A binder for this site has to cover hydrophobic side chains scattered over helices, strands and loops while accommodating the charged residues and exposed backbone between them. The target is the UPF0102 protein JJJ17_04145 from Paracoccus. All structures and binding outcomes here are computed predictions, and none comes from an experiment.

Target sequence: MVAVQELLQLDFGQARKVCPPPIDRARQERGRLAYLSGQFAEDSVARFLQQSGLTVIERRWRGAAGEIDMICRAGSCVVFVEVKRAATHAEAALRLSAAQQGRICLAAQEYCGRLPGGQSTEMRFDLLTVDALGRIEHLENAFGGAFC

Starting minibinder, 74 residues: SEYRERMARYRAVLERLRRSGDKELVAAGRERFRQLIRRSKTEELSKEEIRFLLGLNNVLSKYGGGGDADFFNQ

Here is the predicted structure of the unmutated complex.
């Protein structure tokens, strides 16, 4: 079956080698703290996103359906951010359940309903993962569509 | 771009799995999920692989196997 072969053989073509960057002791300690604590992880991610050109508008915003870790702007796009941490980026990503994805999407619709653009506001849902070394991966548009 | 094409490909594969209850397809999906989990213990997966893993987990959860955090403890 072609679909079975596609599932088993799908090749993404990206580099898979681990090459740790040179270690600054202060950076290493900040990374360890971000891994151990959600507050430090969110602070590290906020700085990362700002350095990437996003504007952080809200943190820990609570809607009726749930809480959103960060709300940012990328130009005219409102970016809803979830932060997950674990030993690896893969493990961190898998801590984002389908149920939580649904709650974040509902809360985002509530937030955008209060904006001048209303329901026509361009939205994006990003996942930021933090590994055991405090390294951040930014998965843009990671959820909020069908299954992505 | 090549990135967009890869994303379209993996979305199509996941959608077929989501729509089909075919036991062989679900088993293949679970096998691929386990392959990626095993690799993640010794390698750093690419962003595309992590995104696929997230999507695959979401779809497999329909069939009673997704979200198996135990894979990381084995």
């Amino acid at each position: 079956m072609v679909a079975v072969q596609e599932l088993l053989q799908l090749d993404f073509g990206q580099a898979r080698k681990v090459c740790p960057p040179p270690i600054d002791r202060a950076r290493q300690e900040r990374g360890r703290l971000a891994y151990l604590s959600g507050q430090f992880a969110e602070d590290s991610v906020a700085r990362f996103l700002q350095q990437s050109g996003l504007t952080v508008i809200e943190r820990r915003w609570r809607g009726a359906a749930g809480e959103i870790d960060m709300i940012c702007r990328a130009g005219s796009c409102v970016v809803f951010v979830e932060v997950k941490r674990a030993a690896t980026h893969a493990e961190a990503a898998l801590r984002l359940s389908a149920a939580q994805q649904g709650r974040i999407c509902l809360a985002a619709q509530e937030y955008c309903g209060r904006l001048p653009g209303g329901q026509s506001t361009e939205m994006r849902f990003d996942l930021l993962t933090v590994d055991a070394l405090g390294r951040i991966e930014h998965l843009e548009n990671a959820f909020g569509g069908a299954f992505c | 771009s090549e990135y967009r094409e890869r994303m379209a490909r993996y979305r199509a594969v996941l959608e077929r799995l989501r729509r089909s209850g075919d036991k062989e397809l679900v088993a293949a999906g679970r096998e691929r999920f386990r392959q990626l989990i095993r690799r993640s213990k010794t390698e750093e997966l690419s962003k595309e692989e992590i995104r696929f893993l997230l999507g695959l987990n979401n779809v497999l959860s329909k069939y009673g196997g997704g979200g198996d955090a135990d894979f990381f403890n084995q």

The binder starts with helices 1 and 2 mostly against the target's N-terminal segment, and helices 3 and 4 reaching target Leu94 and its surroundings. Each variant makes its swaps in the incumbent, the best binder so far.

Arg9Tyr + Arg51Lys + Gly67Asp is expected to enhance affinity and becomes the incumbent. Tyr9 rests against target Leu10, which the arginine only grazed. Lys51 keeps a hydrogen bond to the backbone of target Glu140 but drops the one to Asn141, and Asp67 has no lasting contact. An aromatic ring covering a leucine is a plausible source of the gain, although the three swaps cannot be separated.

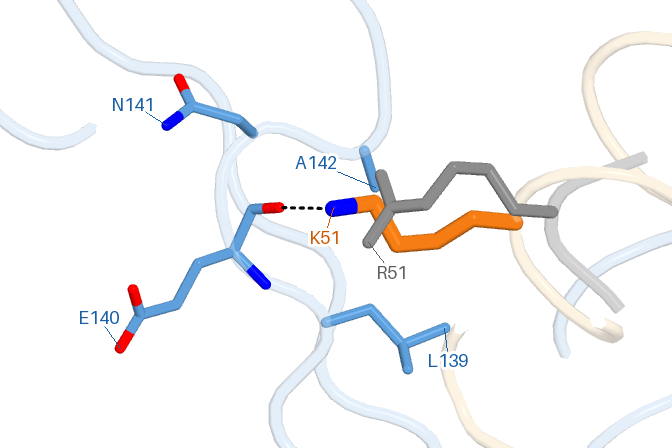
Arg51Lys beside target Glu140 and Asn141, with the old side chain gray, the new one orange and target residues blue. Throughout, dashed lines are the polar contacts of just the one model drawn; only those that persist from model to model count as bonds in the text.

Arg32Val + Ile50Val + Phe72Leu leaves predicted affinity about level, so the incumbent stays. Position 32 trades its hydrogen bond to the target's Leu10 backbone for nonpolar contact with Leu7 and Leu10, and still meets Phe12. Val50 keeps target Leu139, while Leu72 keeps target Leu94 and lets go of Glu91. Gains and losses may cancel.

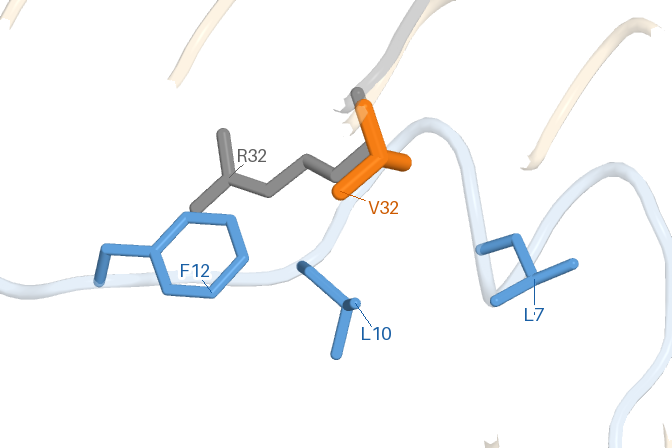
Arg32Val among target Leu7, Leu10 and Phe12.

Arg16Tyr + Leu53Trp is expected to reduce affinity sharply. In the incumbent, binder Arg16 just brushes target Met1 and Val2, and Leu53 lies against target Leu94. The variant cannot be placed reliably on the target, so there are no new contacts to interpret. One possibility is that tryptophan is too large for the leucine's space.

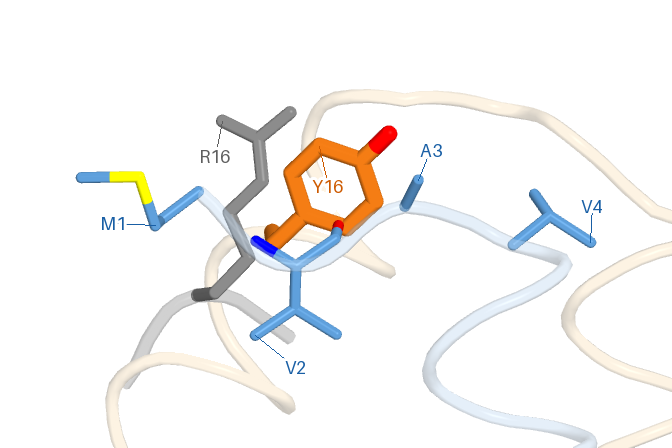
Arg16Tyr near target Met1 and Val2, with the variant overlaid on the earlier design's pose.

With Glu44Ser + Phe52Arg + Ser61Arg, a large reduction in affinity is expected. Ser44 cannot keep the salt bridge to target Arg135. Phe52 covered target Leu10 and Phe12, whereas Arg52 hardly reaches Leu10, and Arg61 finds no partner. The binder shifts, and its Val13 and Ala28 leave target Leu7. Breaking a charge pair and placing a charge on a greasy patch could both contribute.

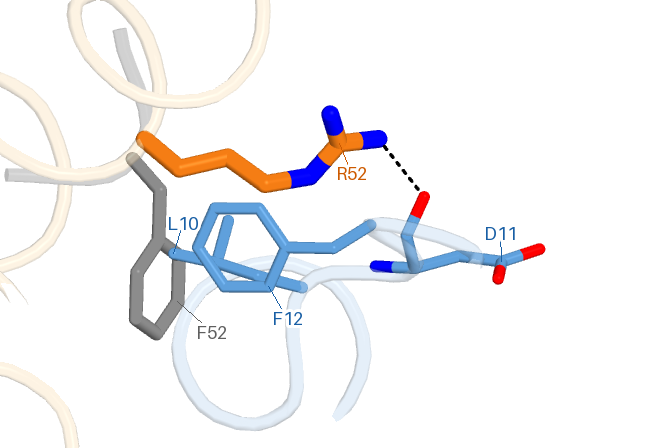
Phe52Arg next to target Leu10, Asp11 and Phe12.

Arg6Leu + Ile37Leu + Phe72Trp makes no appreciable difference to expected affinity. Position 6 loses its hydrogen bond to the backbone of target Asp11, and Trp72 gives up the phenylalanine's contacts with target Glu91 and Leu94. Residue 37 stays at the fringe of that leucine. The lost contacts appear to be dispensable.

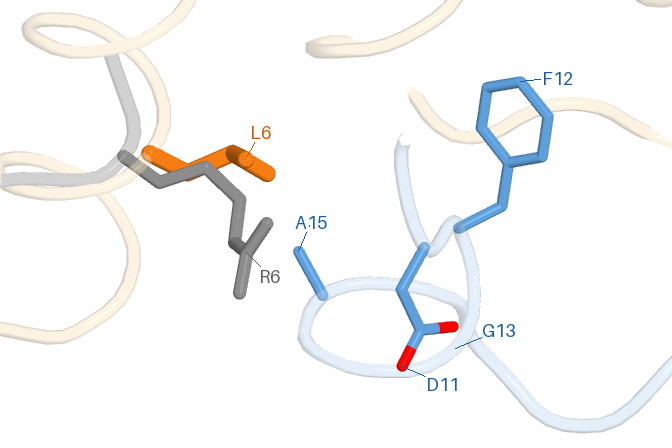
Arg6Leu by the target loop holding Asp11 and Phe12.

Val13Tyr + Phe33Leu + Leu53Phe is expected to reduce affinity greatly. Tyr13 retains target Leu7 but not Val2, and Leu33 no longer reaches target Leu94, though Phe53 does. Binder Ala28 and Phe52 also come away from target Leu7 and Leu10, respectively. The larger rings at 13 and 53 may hold neighbouring side chains off the surface.

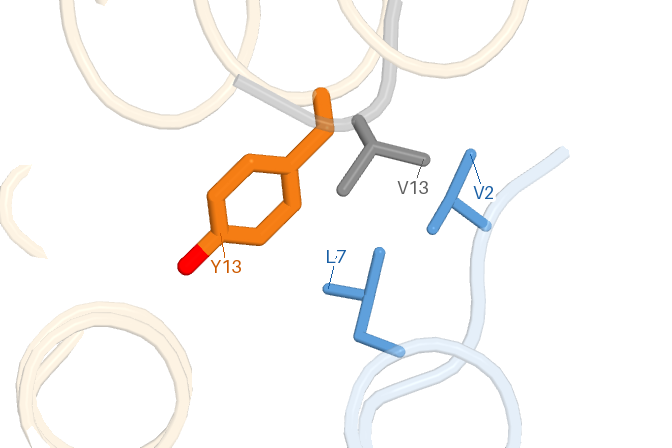
Val13Tyr with target Val2 and Leu7.

For Leu36Phe + Lys47Asn + Ile50Ala, predicted affinity falls steeply. The incumbent's Lys47 forms a salt bridge with target Glu137, bonds to the His138 backbone and leans on Leu139. Its Ile50 sits against target His89 and Leu139, and its Leu36 against target Phe12. No dependable binding pose emerges for the variant, but shortening both 47 and 50 probably weakens the hold on the target's strand.

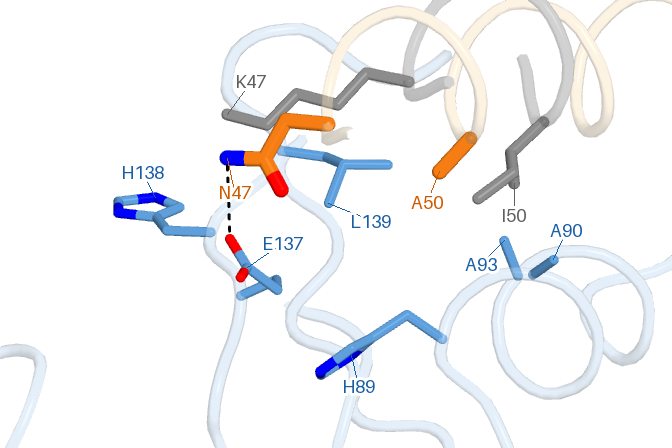
Lys47Asn and Ile50Ala facing target His89, Glu137, His138 and Leu139.

Val13Glu + Asn58Gln + Gly65Ala is expected to reduce affinity. Gln58 preserves the hydrogen bond to target Gln101 and adds some packing there, while residue 65 remains out of contact. Glu13 abandons target Val2 and Leu7, and binder Leu25 loses that leucine too. The likeliest cost is a carboxylate where the target presents hydrocarbon.

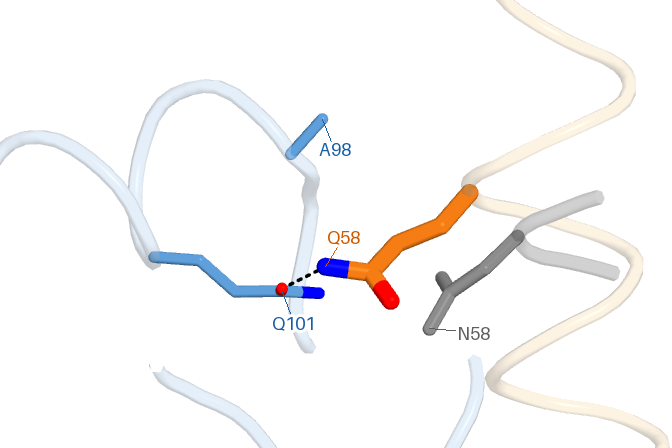
Asn58Gln alongside target Ala98 and Gln101.

Affinity is expected to stay much the same with Arg32Val + Gly55Gln + Phe71Leu. The binder settles differently, and here Val32 has no persistent contact to replace the arginine's. Gln55 skims target Ala142, and position 71 loses its marginal touch on target Leu94. Binder Tyr10 and Glu49 both leave target Phe12. The contacts do not explain why these losses cost so little.

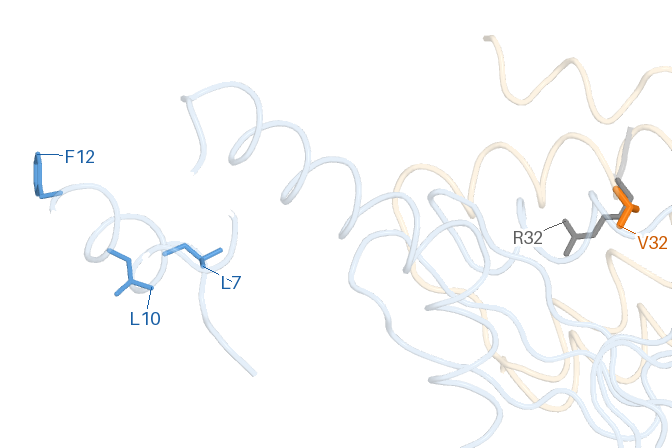
Arg32Val shown with target Leu7, Leu10 and Phe12.

Glu31Leu + Phe33Ile + Gln35Glu is also predicted to be neutral. Leu31 meets target Leu8 as the glutamate did, Ile33 keeps only a faint contact with target Leu94, and Glu35 has no regular partner. Helix 1 picks up target Phe147 while binder Ile50 loses target His89. A more hydrophobic residue at 31 brings no evident benefit in this combination.

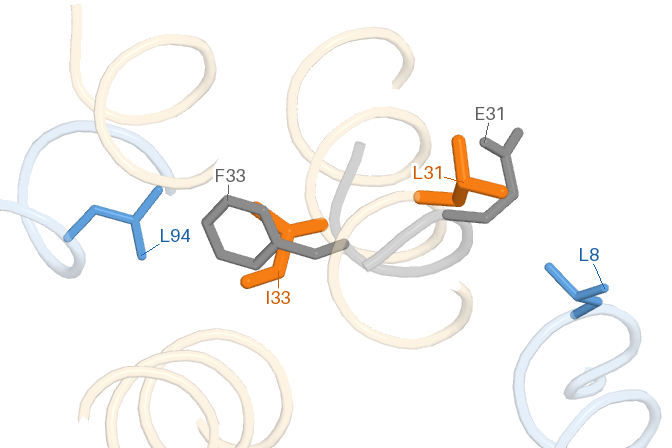
Glu31Leu and Phe33Ile with target Leu8 and Leu94.

Leu25Arg + Phe72Met is expected to reduce affinity by a wide margin. Leu25 nestled against target Val4 and Leu7, but Arg25 merely grazes Leu8, and the binder moves so that its Ala28 loses both target leucines. Met72 is disengaged. Since an earlier variant loses the contacts at 72 without harm, the charge at 25 is the stronger suspect.

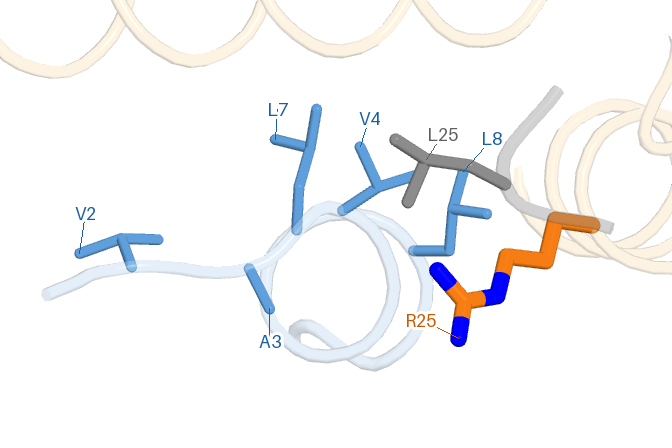
Leu25Arg at the target's N-terminal Val4, Leu7 and Leu8.

A severe drop in affinity is predicted for Arg16Thr + Glu24Tyr + Leu53Trp. Positions 16 and 24 lose contacts that were already tenuous. Trp53 spans target Ala90 and Leu94, yet the salt bridge from binder Glu44 to target Arg135 breaks, Lys47 leaves target Leu139, and Ile50 leaves target His89. The indole may act as a wedge, although both variants containing it also replace binder Arg16.

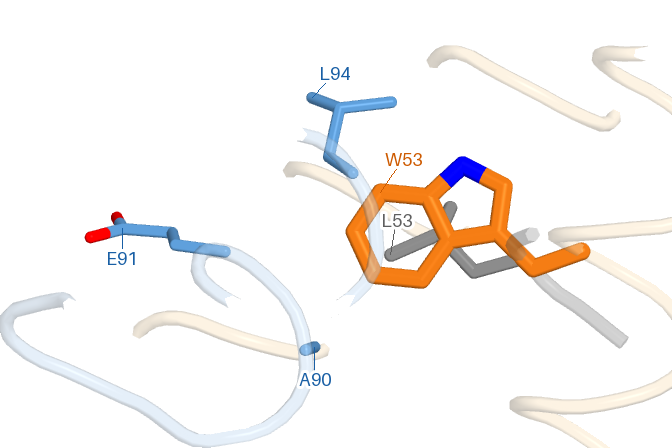
Leu53Trp against target Ala90, Glu91 and Leu94.

Glu44Leu + Lys51Arg is expected to reduce affinity. Leu44 lies along target Arg16 in place of the salt bridge to Arg135. Arg51, the starting residue, keeps the bond to the target's Glu140 backbone and touches Leu139, while binder Lys47 and Ile50 lose target Leu139 and His89, respectively. Nonpolar contact seems a poor substitute for the charge pair, though the reversion at 51 may share the blame.

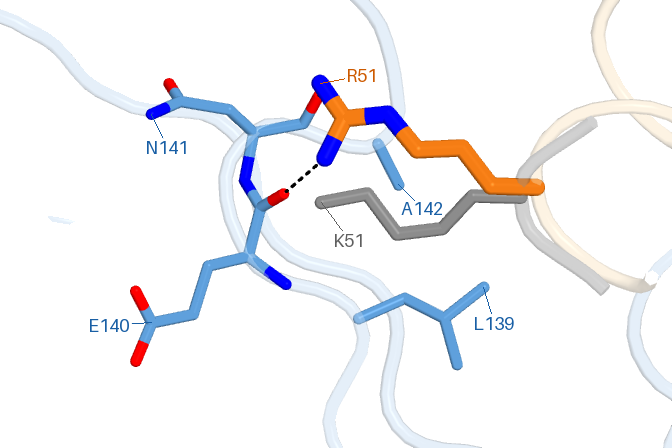
Lys51Arg near target Leu139, Glu140 and Asn141.

Ala28Val + Glu43Met neither enhances nor reduces predicted affinity to a clear degree. Val28 holds target Val4 and Leu7 but loses Leu8, as does binder Glu31. Met43 reaches target Ala15 from a loop position that had no stable contact. That addition may offset the loss on the target's helix.

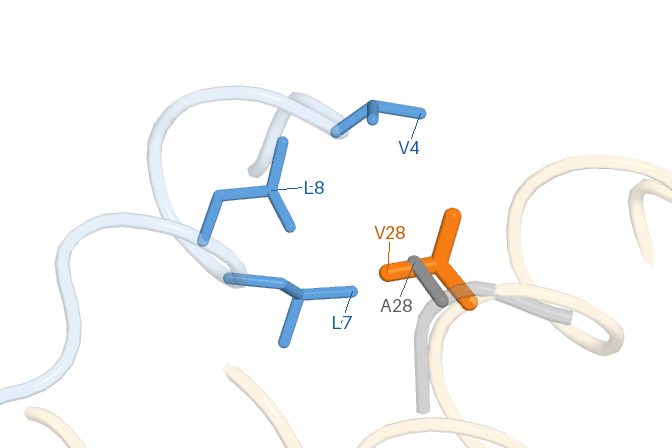
Ala28Val opposite target Val4, Leu7 and Leu8.

Reduced affinity is expected from Tyr10Ile + Phe52Trp. Ile10 misses target Phe12, which the tyrosine touched, while Trp52 covers target Leu10 and Phe12 as the phenylalanine did. Either the lost aromatic contact or the extra bulk at 52 could be responsible, and the contacts do not settle which.

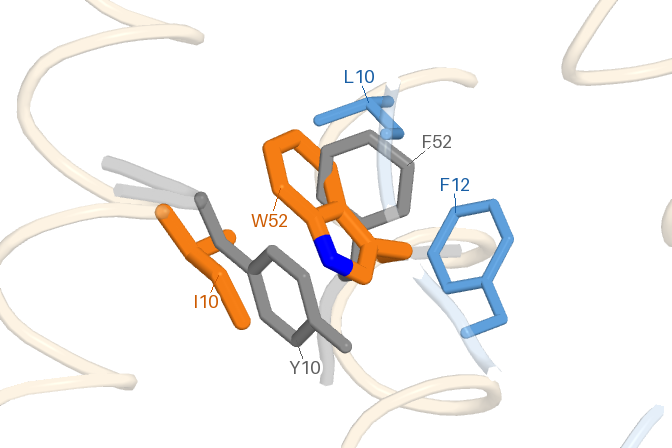
Phe52Trp and Tyr10Ile around target Leu10 and Phe12.

Leu25Val + Arg39Val + Ser40His is expected to reduce affinity heavily. Val25 keeps target Leu7 but exchanges Val4 for Val2. Val39 is out of contact, and His40 meets target Phe12. Helix 1 makes some new contacts, but binder Val13 and Glu31 lose target Leu7 and Leu8, respectively. Position 25 may need leucine's reach as well as its hydrophobicity, though the other swaps cloud that reading.

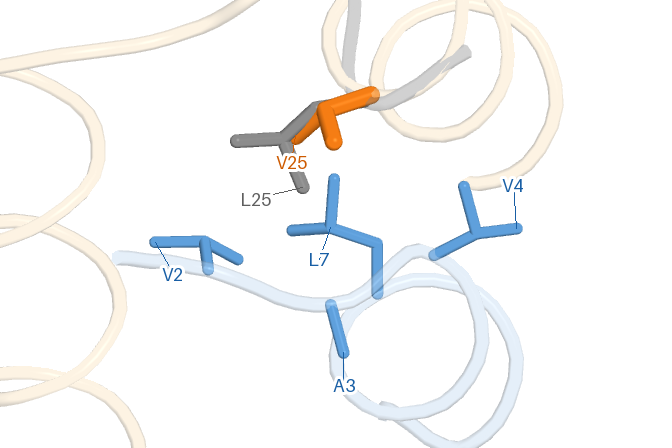
Leu25Val beside target Val2, Val4 and Leu7.

With Gly29Glu + Arg32Ile, expected affinity is reduced. Gly29 lay just within reach of target Leu7, and Arg32 engaged the target's Leu10 backbone and Phe12. Neither replacement holds a contact, and in the shifted complex binder Leu25 and Ala28 lose target Leu7. A charged side chain where glycine left room may push helix 2 off this patch.

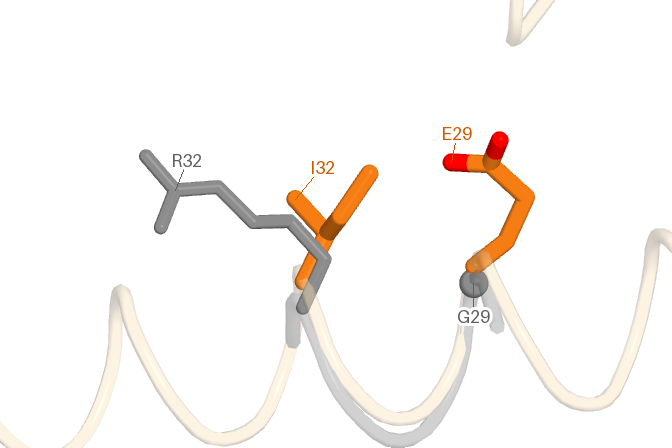
Arg32Ile and Gly29Glu, with the old binder overlaid on the new pose and no target residue near enough to draw.

Glu44Gln + Leu53Phe is likewise expected to reduce affinity. Gln44 has nearly the shape of glutamate, but it only hovers near target Arg16, Arg135 and their neighbours, with no salt bridge. Phe53 adds target Ala90 to the contact with Leu94. The result fits a need for negative charge at 44, a size limit at 53, or both.

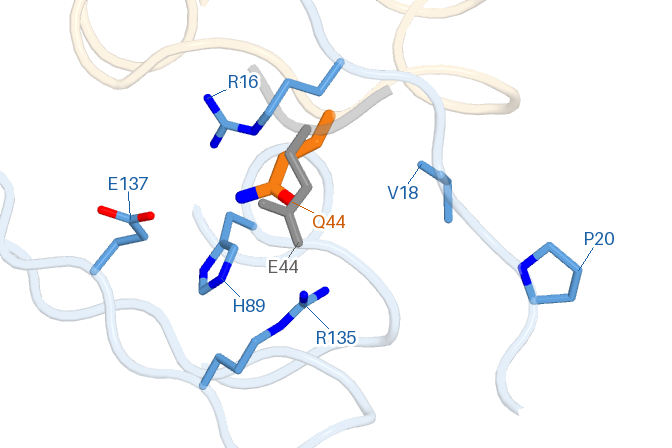
Glu44Gln amid target Arg16, His89, Arg135 and Glu137.

Arg32Val + Gly65Val is expected to enhance affinity and takes over as the incumbent. Val32 gives up the arginine's backbone hydrogen bond and fits among target Leu7, Leu10 and Phe12, while Val65 has no sustained contact. Binder Tyr10 leaves target Phe12, but Tyr3 and Met7 engage target Cys148 and Phe147, respectively. Filling the hydrophobic cluster may help. However, Val32 also appears in two neutral variants, so its companions matter, and an indirect effect of Val65 on the binder's loop is possible.

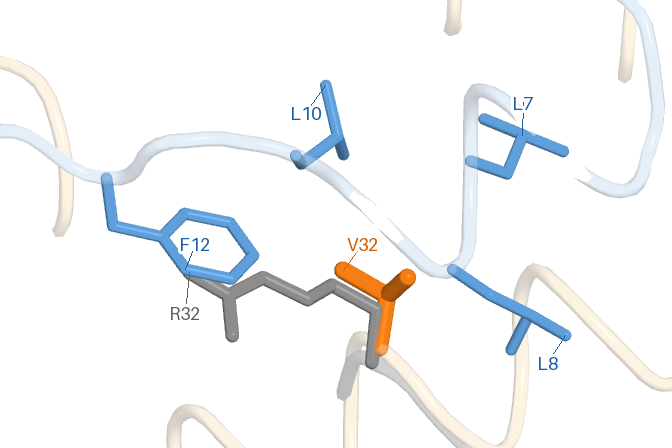
Arg32Val surrounded by target Leu7, Leu8, Leu10 and Phe12.

This incumbent is the best design overall, carrying Arg9Tyr + Arg32Val + Arg51Lys + Gly65Val + Gly67Asp. It is expected to bind more tightly than the starting design, and its interface is modelled with confidence.

Final sequence: SEYRERMAYYRAVLERLRRSGDKELVAAGREVFRQLIRRSKTEELSKEEIKFLLGLNNVLSKYGVGDDADFFNQ

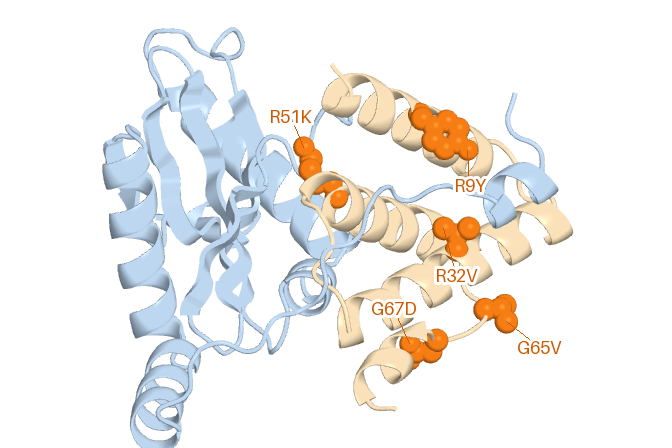
The whole final complex, with the target pale blue, the binder pale orange and side chains that differ from the start as orange spheres.

Because swaps always come in groups, the preferences at single positions are inferences. The predictions favor a close-fitting nonpolar face over target Val4, Leu7, Leu8, Leu10 and Phe12. The binder supplies it with aliphatic Val13, Leu25 and Val32, small residues at 28 and 29, and aromatic Tyr9 and Phe52. Around target His89, Leu94 and Leu139, they favor medium-sized aliphatic side chains: leucine at 53, and isoleucine or valine at 50. The favored polar anchors are Glu44, paired with target Arg16 and Arg135, and Lys47 and Lys51, long enough to reach the target's backbone at His138 and Glu140. Binder positions 6, 31, 43 and 72 look more forgiving.

The predictions argue against a charge at 13, 25, 29 or 52, an aromatic ring at 53, removing the acid at 44, and shortening 47 and 50 together. They favor side chains that fit while leaving their neighbours seated on the target.